# A minibinder against an HxlR-type helix-turn-helix protein

The binder covers a mostly helical surface on an HTH hxlR-type domain-containing protein from Bacilli. Helices from near both ends of the target chain form a patch of aromatic and aliphatic side chains, bordered by charged residues and loops.

Target sequence: MKSETENNCLTGDYGFENIERLVTMIGGKWKIQIIYHLSGNPNIRYGQLKRKIPEVSHKILSAQLKDLEKDKLILRIEHDEVVPRVEYLLTELGRSLLPVYEVFGNWCDENKHIFRRVEI

Starting binder, 73 residues in three helices: MSAELRAARQRLIEQLDKMGAPEEAQEAALEAMDIEIRKIEAKGRPPTRKELLQAYLPGMMGLMAARMILESQ

This is the structural model for those sequences.
Amino acid sequence: MKSETENNCLTGDYGFENIERLVTMIGGKWKIQIIYHLSGNPNIRYGQLKRKIPEVSHKILSAQLKDLEKDKLILRIEHDEVVPRVEYLLTELGRSLLPVYEVFGNWCDENKHIFRRVEI
Amino acid sequence: MSAELRAARQRLIEQLDKMGAPEEAQEAALEAMDIEIRKIEAKGRPPTRKELLQAYLPGMMGLMAARMILESQ
């Protein structure tokens, strides 16, 4: 069908690119954990966040936070104090992802039979 | 399978390859998509835009789940 492959916003993509971008923006163990902890700990400092995710390296955590900030899912607040402090919080967009993660988790629970081998 | 469904399936394979997904994870994500593909093909007509999305989304959710599990190891 010509019109769907030509002028669909995704060129025969039918919304695929939006789904792919969403998975890139919010997927992965570290981004999910960061967003989860920010939802329960507003205005958390970098060191506090690192302690909540002890298995992540500083290099990886810093990079993940930059990605989330670039995607406007979190806000980085730098305080003008004698000793500079950096805090993070979810944006409105970032907080709106919490129901999306809930739907994803429910889907995973419903489809555990598909992913049984991967969990071991 | 219709050309549209085949292209969508190949697109998922490319996403899984970019991620570096191991064979088991790829099989799981593709099975999630293939369940929906089989339902669509049973209708005996070309897939609609909505049906293509309905098949692709579970595949990408499978990819996301595989990524989380692998990173937890």
């Amino acid at each position: 069908m010509k019109s769907e492959t030509e002028n669909n916003c995704l060129t025969g993509d039918y919304g695929f690119e939006n789904i792919e971008r969403l998975v890139t923006m919010i997927g992965g163990k570290w981004k999910i954990q960061i967003i989860y902890h920010l939802s329960g700990n507003p205005n958390i400092r970098y060191g506090q966040l690192k302690r909540k995710i002890p298995e992540v390296s500083h290099k990886i955590l810093s990079a993940q936070l930059k990605d989330l900030e670039k995607d406007k899912l979190i806000l980085r607040i730098e305080h003008d104090e004698v000793v500079p402090r950096v805090e993070y919080l979810l944006t409105e967009l970032g907080r709106s992802l919490l129901p999306v993660y809930e739907v994803f988790g429910n889907w995973c629970d419903e489809n555990k039979h598909i992913f049984r081998r991967v969990e071991i | 399978m219709s050309a549209e469904l085949r292209a969508a399936r190949q697109r998922l394979i490319e996403q899984l390859d970019k991620m570096g997904a191991p064979e088991e994870a790829q099989e799981a994500a593709l099975e999630a998509m293939d369940i929906e593909i089989r339902k669509i093909e049973a209708k005996g007509r070309p897939p609609t835009r909505k049906e293509l999305l309905q098949a692709y989304l579970p595949g990408m959710m499978g990819l996301m789940a595989a990524r989380m599990i692998l990173e937890s190891q």

Every structure and outcome here is computed, with nothing measured in a lab.

Binder helix 3 runs across the patch, while helix 1 meets target F16 and E20 and helix 2 meets target W107, I114 and F115. Each step makes one or more mutations in the template, meaning the best design so far, and is ranked against it.

## The middle of helix 3 and its neighbours

Q: What does G62I do in helix 3?

A: It ranks lower and is dropped. Binder G62 only grazes target W107 and F115, and with isoleucine there the binder cannot be placed reliably. A branched side chain probably needs more room than these rings leave.

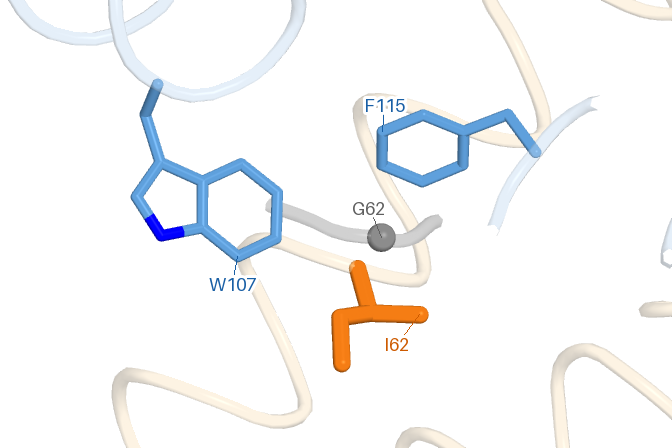
G62I beside target W107 and F115, with the old side chain in gray, the new one in orange and target residues in blue. The close-ups each come from a single predicted structure, whose polar contacts are dashed; the discussion ignores those that don't recur across predictions.

Q: How does P58S, one turn earlier, fare?

A: This step ranks higher and becomes the template. Proline and serine both make only slight contact with target W107. Elsewhere, binder E24 gains target V118, and binder K50 and L53 gain target T11, while contacts from binder A28, L53 and R67 to target I114, Y14 and G28, respectively, disappear. Proline lacks the backbone NH that a helix uses for hydrogen bonding, so replacing it may let helix 3 settle better.

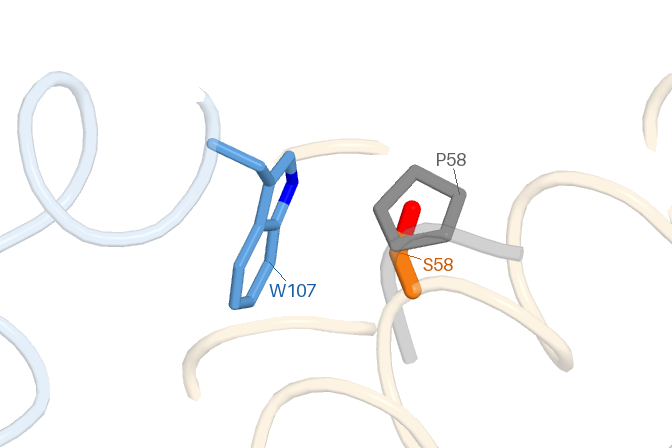
P58S next to target W107.

Q: What comes of R11G+L53A+E71A?

A: The variant ranks far lower, so the template stays. Binder R11 lies against target F16 and forms a salt bridge with target E20. Binder L53 covers target T11, G15 and F16, and binder E71 meets target K29. With all three shortened, no dependable binding arrangement emerges, and the damage cannot be assigned to any one mutation.

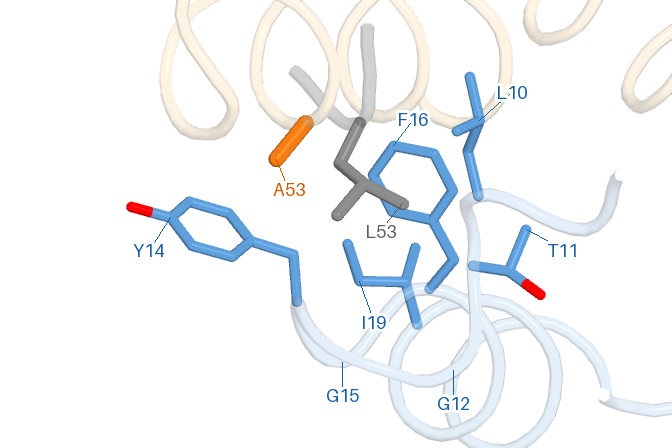
L53A among target residues including T11, G15, F16 and I19.

Q: What is the effect of Y56N in helix 3?

A: It ranks far lower and is discarded. Binder Y56 rests against target F16, I19 and E20 and hydrogen-bonds to that glutamate, whereas the asparagine variant has no reliable placement. Asparagine can form hydrogen bonds too, but it probably lacks the reach and the nonpolar face that this site favors.

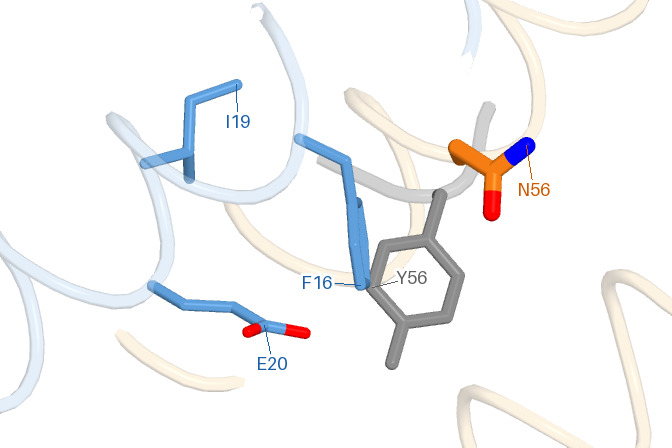
Y56N with target F16, I19 and E20.

Q: What about Y56R+G62Q+I69L?

A: The ranking is far lower, and none of these is kept. The step replaces the tyrosine at target F16, I19 and E20, the glycine near target W107, I114 and F115, and the isoleucine against target F115 and V118. The resulting complex is too uncertain to show new contacts. Binder positions 56 and 62 have each proved sensitive alone, so either could contribute.

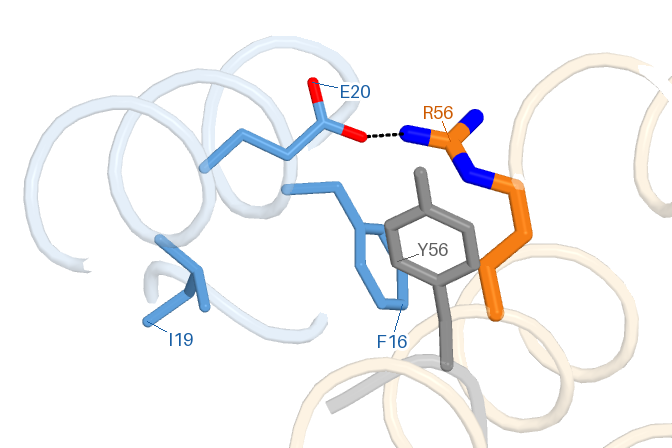
Y56R with target F16, I19 and E20.

## Around target T24, H113 and W107

Q: What happens with M19R in helix 1?

A: The design ranks higher, and R19 is carried forward. Methionine only brushes target T24, but arginine hydrogen-bonds to T24 and to the backbone of target E20. A long hydrogen-bond donor seems to suit this polar border better than a nonpolar chain.

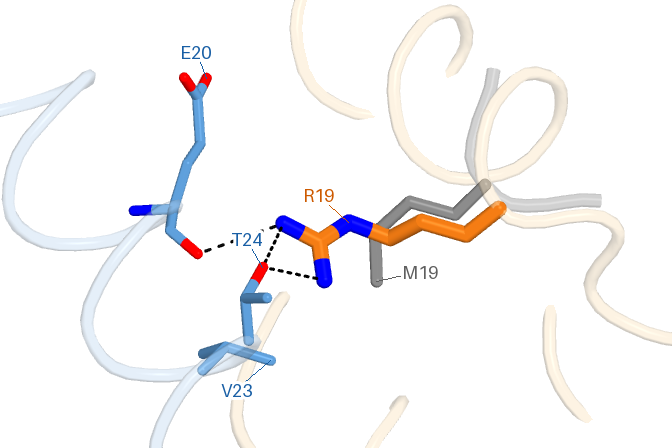
M19R near target E20, V23 and T24.

Q: How does I35E+L53V+M61F compare?

A: It ranks higher, and all three mutations enter the template. In helix 2, E35 keeps isoleucine's contact with target I114 and also meets target H113, with a hydrogen bond. In helix 3, the smaller V53 retains target F16 but gives up G15 and I19, while F61 sits against target F104 and W107, as methionine does. Binder Q73 also gains target I120. The new hydrogen bond or the aromatic pairing may help, but this step does not separate them.

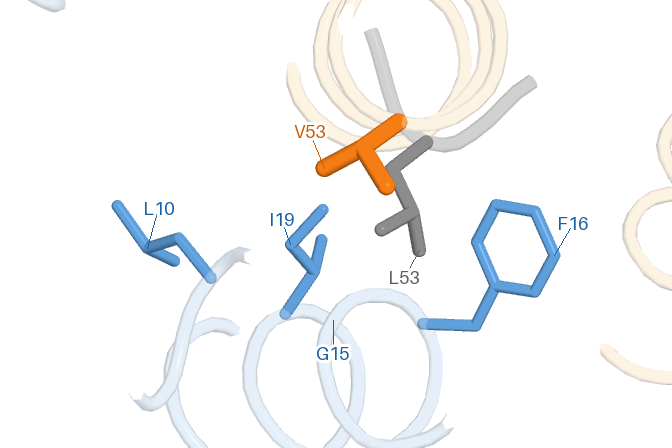
L53V beside target L10, G15, F16 and I19.

Q: Where does F61V rank?

A: Far lower, so F61 stays. Valine still touches target F104 and W107, and binder Q73 loses target I120. The contacts alone hardly explain so large a drop. Valine may fill the space beside the two rings poorly, and its beta-branched shape is less favorable in a helix.

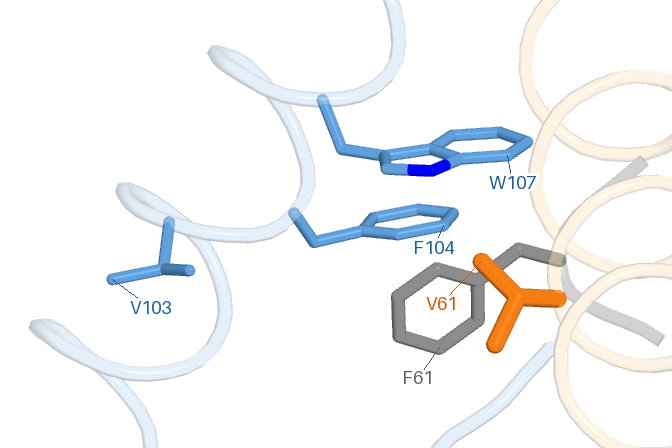
F61V with target V103, F104 and W107.

## The flanks of the interface and helix 1

Q: What does Q26R do in helix 2?

A: The ranking hardly moves, and the template is unchanged. Neither glutamine nor arginine makes a consistent contact with the target. Binder Q73 loses target I120 here too, which suggests that this contact matters little by itself.

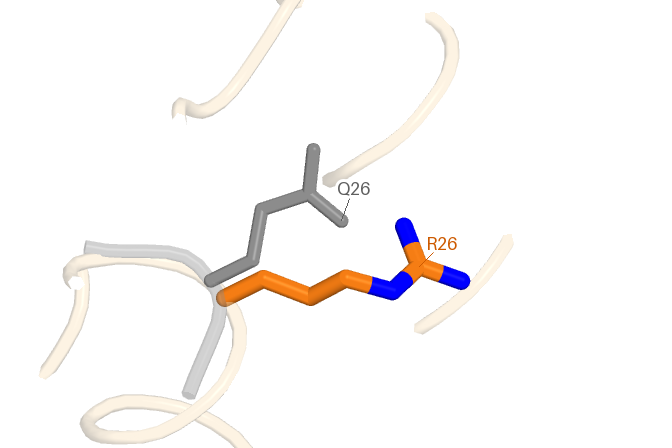
Q26R, with no target residue near enough to be drawn.

Q: And R49Y, at the start of helix 3?

A: It ranks about level with the template and is not adopted. Arginine hydrogen-bonds to the backbone of target G12. Tyrosine does the same, adds a bond to the backbone of target G15, and leans on target T11 and G12. These extra contacts bring no clear benefit, perhaps because they lie at the edge of the site, largely on a loop.

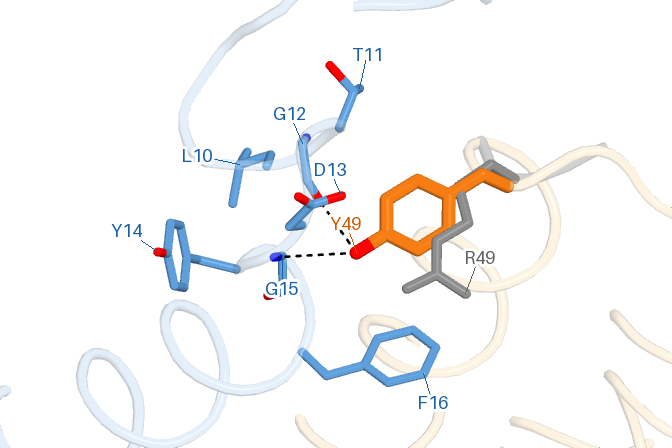
R49Y along the target stretch from L10 to F16.

Q: What follows from R19M, which restores the starting residue?

A: The variant ranks lower, so arginine remains. The hydrogen bonds to target T24 and the E20 backbone give way to a faint contact with T24, and binder V53 loses target F16. Arginine now outranks methionine in two different templates, which supports a role for its polar contacts.

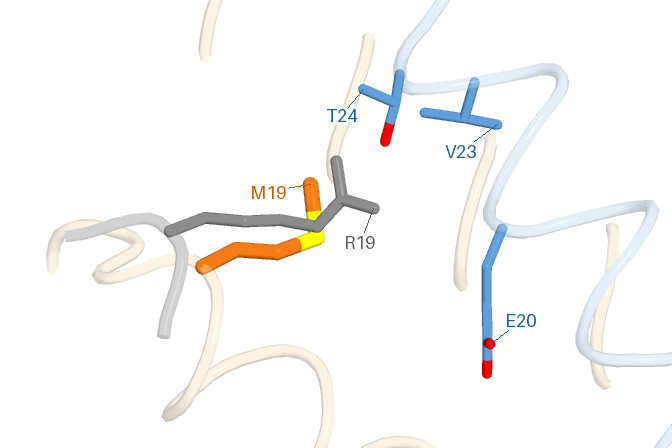
R19M near target E20, V23 and T24.

Q: How does R11L+A32S+Y56Q turn out?

A: This combination ranks far lower and is set aside. In the template, binder R11 and Y56 both engage target F16 and E20, and binder A32 sits against target W107. The variant has no trustworthy position on the target. Losing the salt bridge and the tyrosine ring is a plausible cause, in line with Y56N, although no mutation is isolated here.

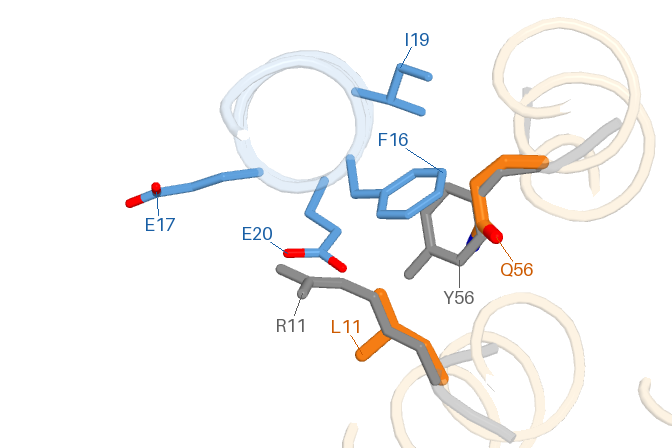
R11L+Y56Q laid onto the earlier design's pose, with target F16, E17, I19 and E20.

## Helix 2 and the C-terminal part of helix 3

Q: What does M68Y change?

A: It ranks about the same, and the template keeps methionine. Binder M68 reaches target G28, K29, I32 and F104, while tyrosine holds only K29 and I32. The ring may bury enough surface against those two to make up the difference.

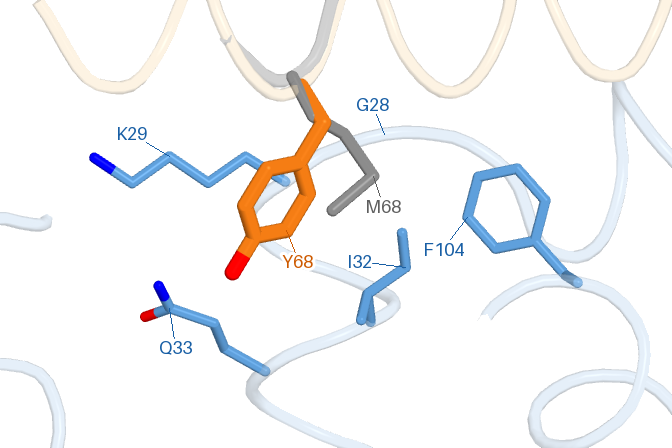
M68Y with target G28, K29, I32, Q33 and F104.

Q: How does A28Y fare in helix 2?

A: It ranks lower and is not kept. Alanine touches only target F115, whereas tyrosine spreads across target I114, F115, R117 and V118. Meanwhile, binder M64, A66 and M68 lose target G27, F115 and G28, respectively. The large ring may gain its own contacts by nudging helix 3 out of place.

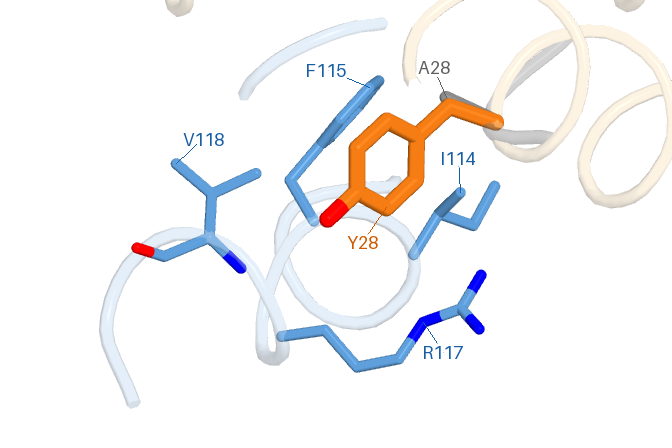
A28Y beside target I114, F115, R117 and V118.

Q: What is the result of M68H?

A: A lower ranking leaves the template as it is. Methionine's contacts with target G28, K29, I32 and F104 are replaced by glancing ones with target K29 and Q33, and binder Q73 loses target I120. Since tyrosine is tolerated, a ring as such is unlikely to be the problem. Histidine may be too short and polar to engage target I32, which both methionine and tyrosine reach.

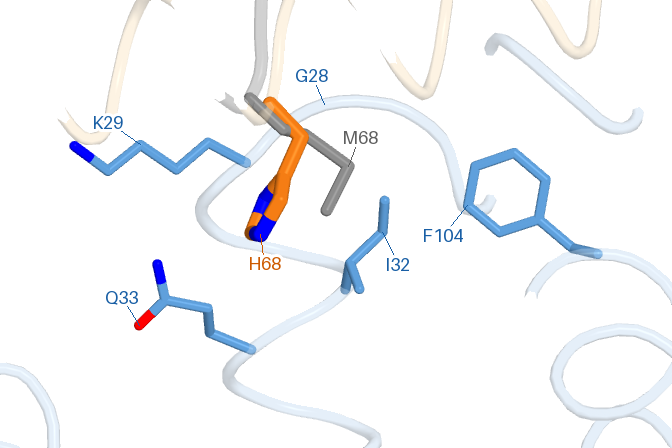
M68H with target G28, K29, I32, Q33 and F104.

Q: What happens with E31H+M68Y+I69W?

A: The step ranks far lower and is dropped. Binder H31 keeps glutamate's contact with target I114, and Y68 again holds target K29 and I32. W69, however, finds no lasting partner where isoleucine meets target F115 and V118. Binder L70 also loses target V118, and binder E71 loses its contact and backbone hydrogen bond with target K29. M68Y is neutral alone, so the bulky tryptophan is the likeliest cause, though it is not tested separately.

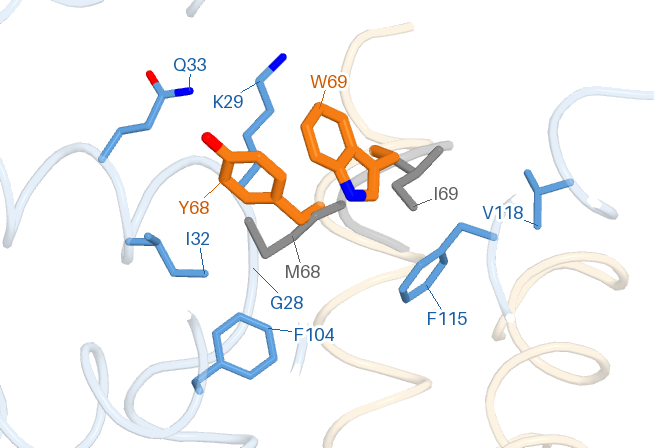
M68Y+I69W among target residues including K29, I32, F115 and V118.

Q: What does L70K do in helix 3?

A: It ranks far lower, and leucine is retained. Binder L70 lies against target V118, which lysine scarcely reaches. Binder M68 also loses target G28, and binder Q73 loses target I120. A charged side chain probably suits the nonpolar valine poorly, although these modest contact changes do not fully explain the size of the drop.

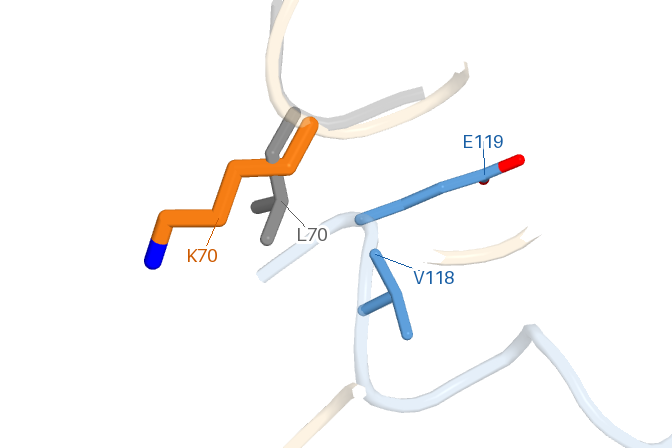
L70K next to target V118 and E119.

Q: Where does A28F rank?

A: Lower than the template, which keeps A28. Phenylalanine retains alanine's contact with target F115 and adds V118, but binder A66, M68 and I69 lose target F115, G28 and V118, respectively. The resemblance to A28Y points to bulk, rather than the tyrosine hydroxyl, as the likely difficulty.

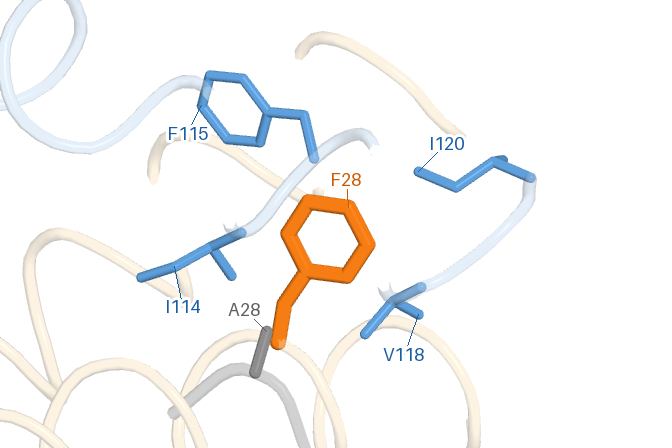
A28F beside target I114, F115, V118 and I120.

## The whole interface

The best design carries M19R+I35E+L53V+P58S+M61F. It ranks far higher than the starting binder, and its interface is predicted with confidence.

Final sequence: MSAELRAARQRLIEQLDKRGAPEEAQEAALEAMDEEIRKIEAKGRPPTRKELVQAYLSGMFGLMAARMILESQ

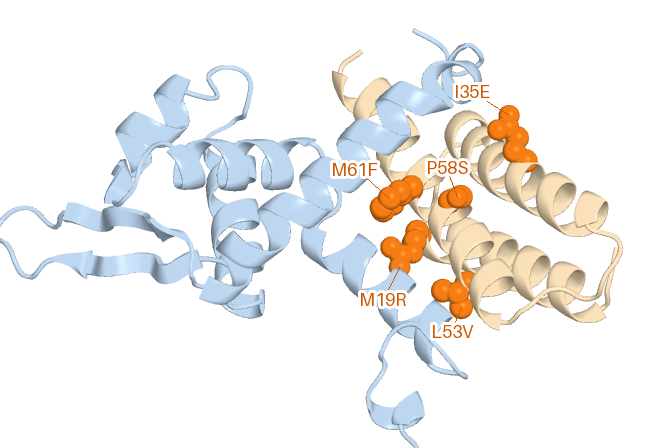
The final complex, with the target in pale blue, the binder in pale orange and side chains that differ from the start as orange spheres.

The predictions favor a largely nonpolar face on helix 3, with tyrosine at binder position 56 against target F16, I19 and E20, and a large hydrophobic residue such as phenylalanine at 61 against target F104 and W107. Binder L57, M60 and M64 cover the target helix from I19 to I26, though no step tests them. Further along, the favored residues are methionine or tyrosine at 68 to reach target I32, and leucine at 70 against target V118. Binder I69 also meets that valine, but is changed only in combinations.

At the polar border, the predictions favor arginine at binder position 19, donating hydrogen bonds to target T24 and the E20 backbone. Binder R11 pairs with target E20 and binder E35 with target H113, although their support comes only from combined mutations. Binder positions 26 and 49 tolerate the substitutions tried.

Near target W107 and F115, the favored binder residues are small: alanine at 28, serine rather than proline at 58, and glycine at 62. The changes to avoid are added bulk at 28 or 62, loss of the tyrosine at 56, valine at 61, histidine at 68, lysine at 70 and probably tryptophan at 69.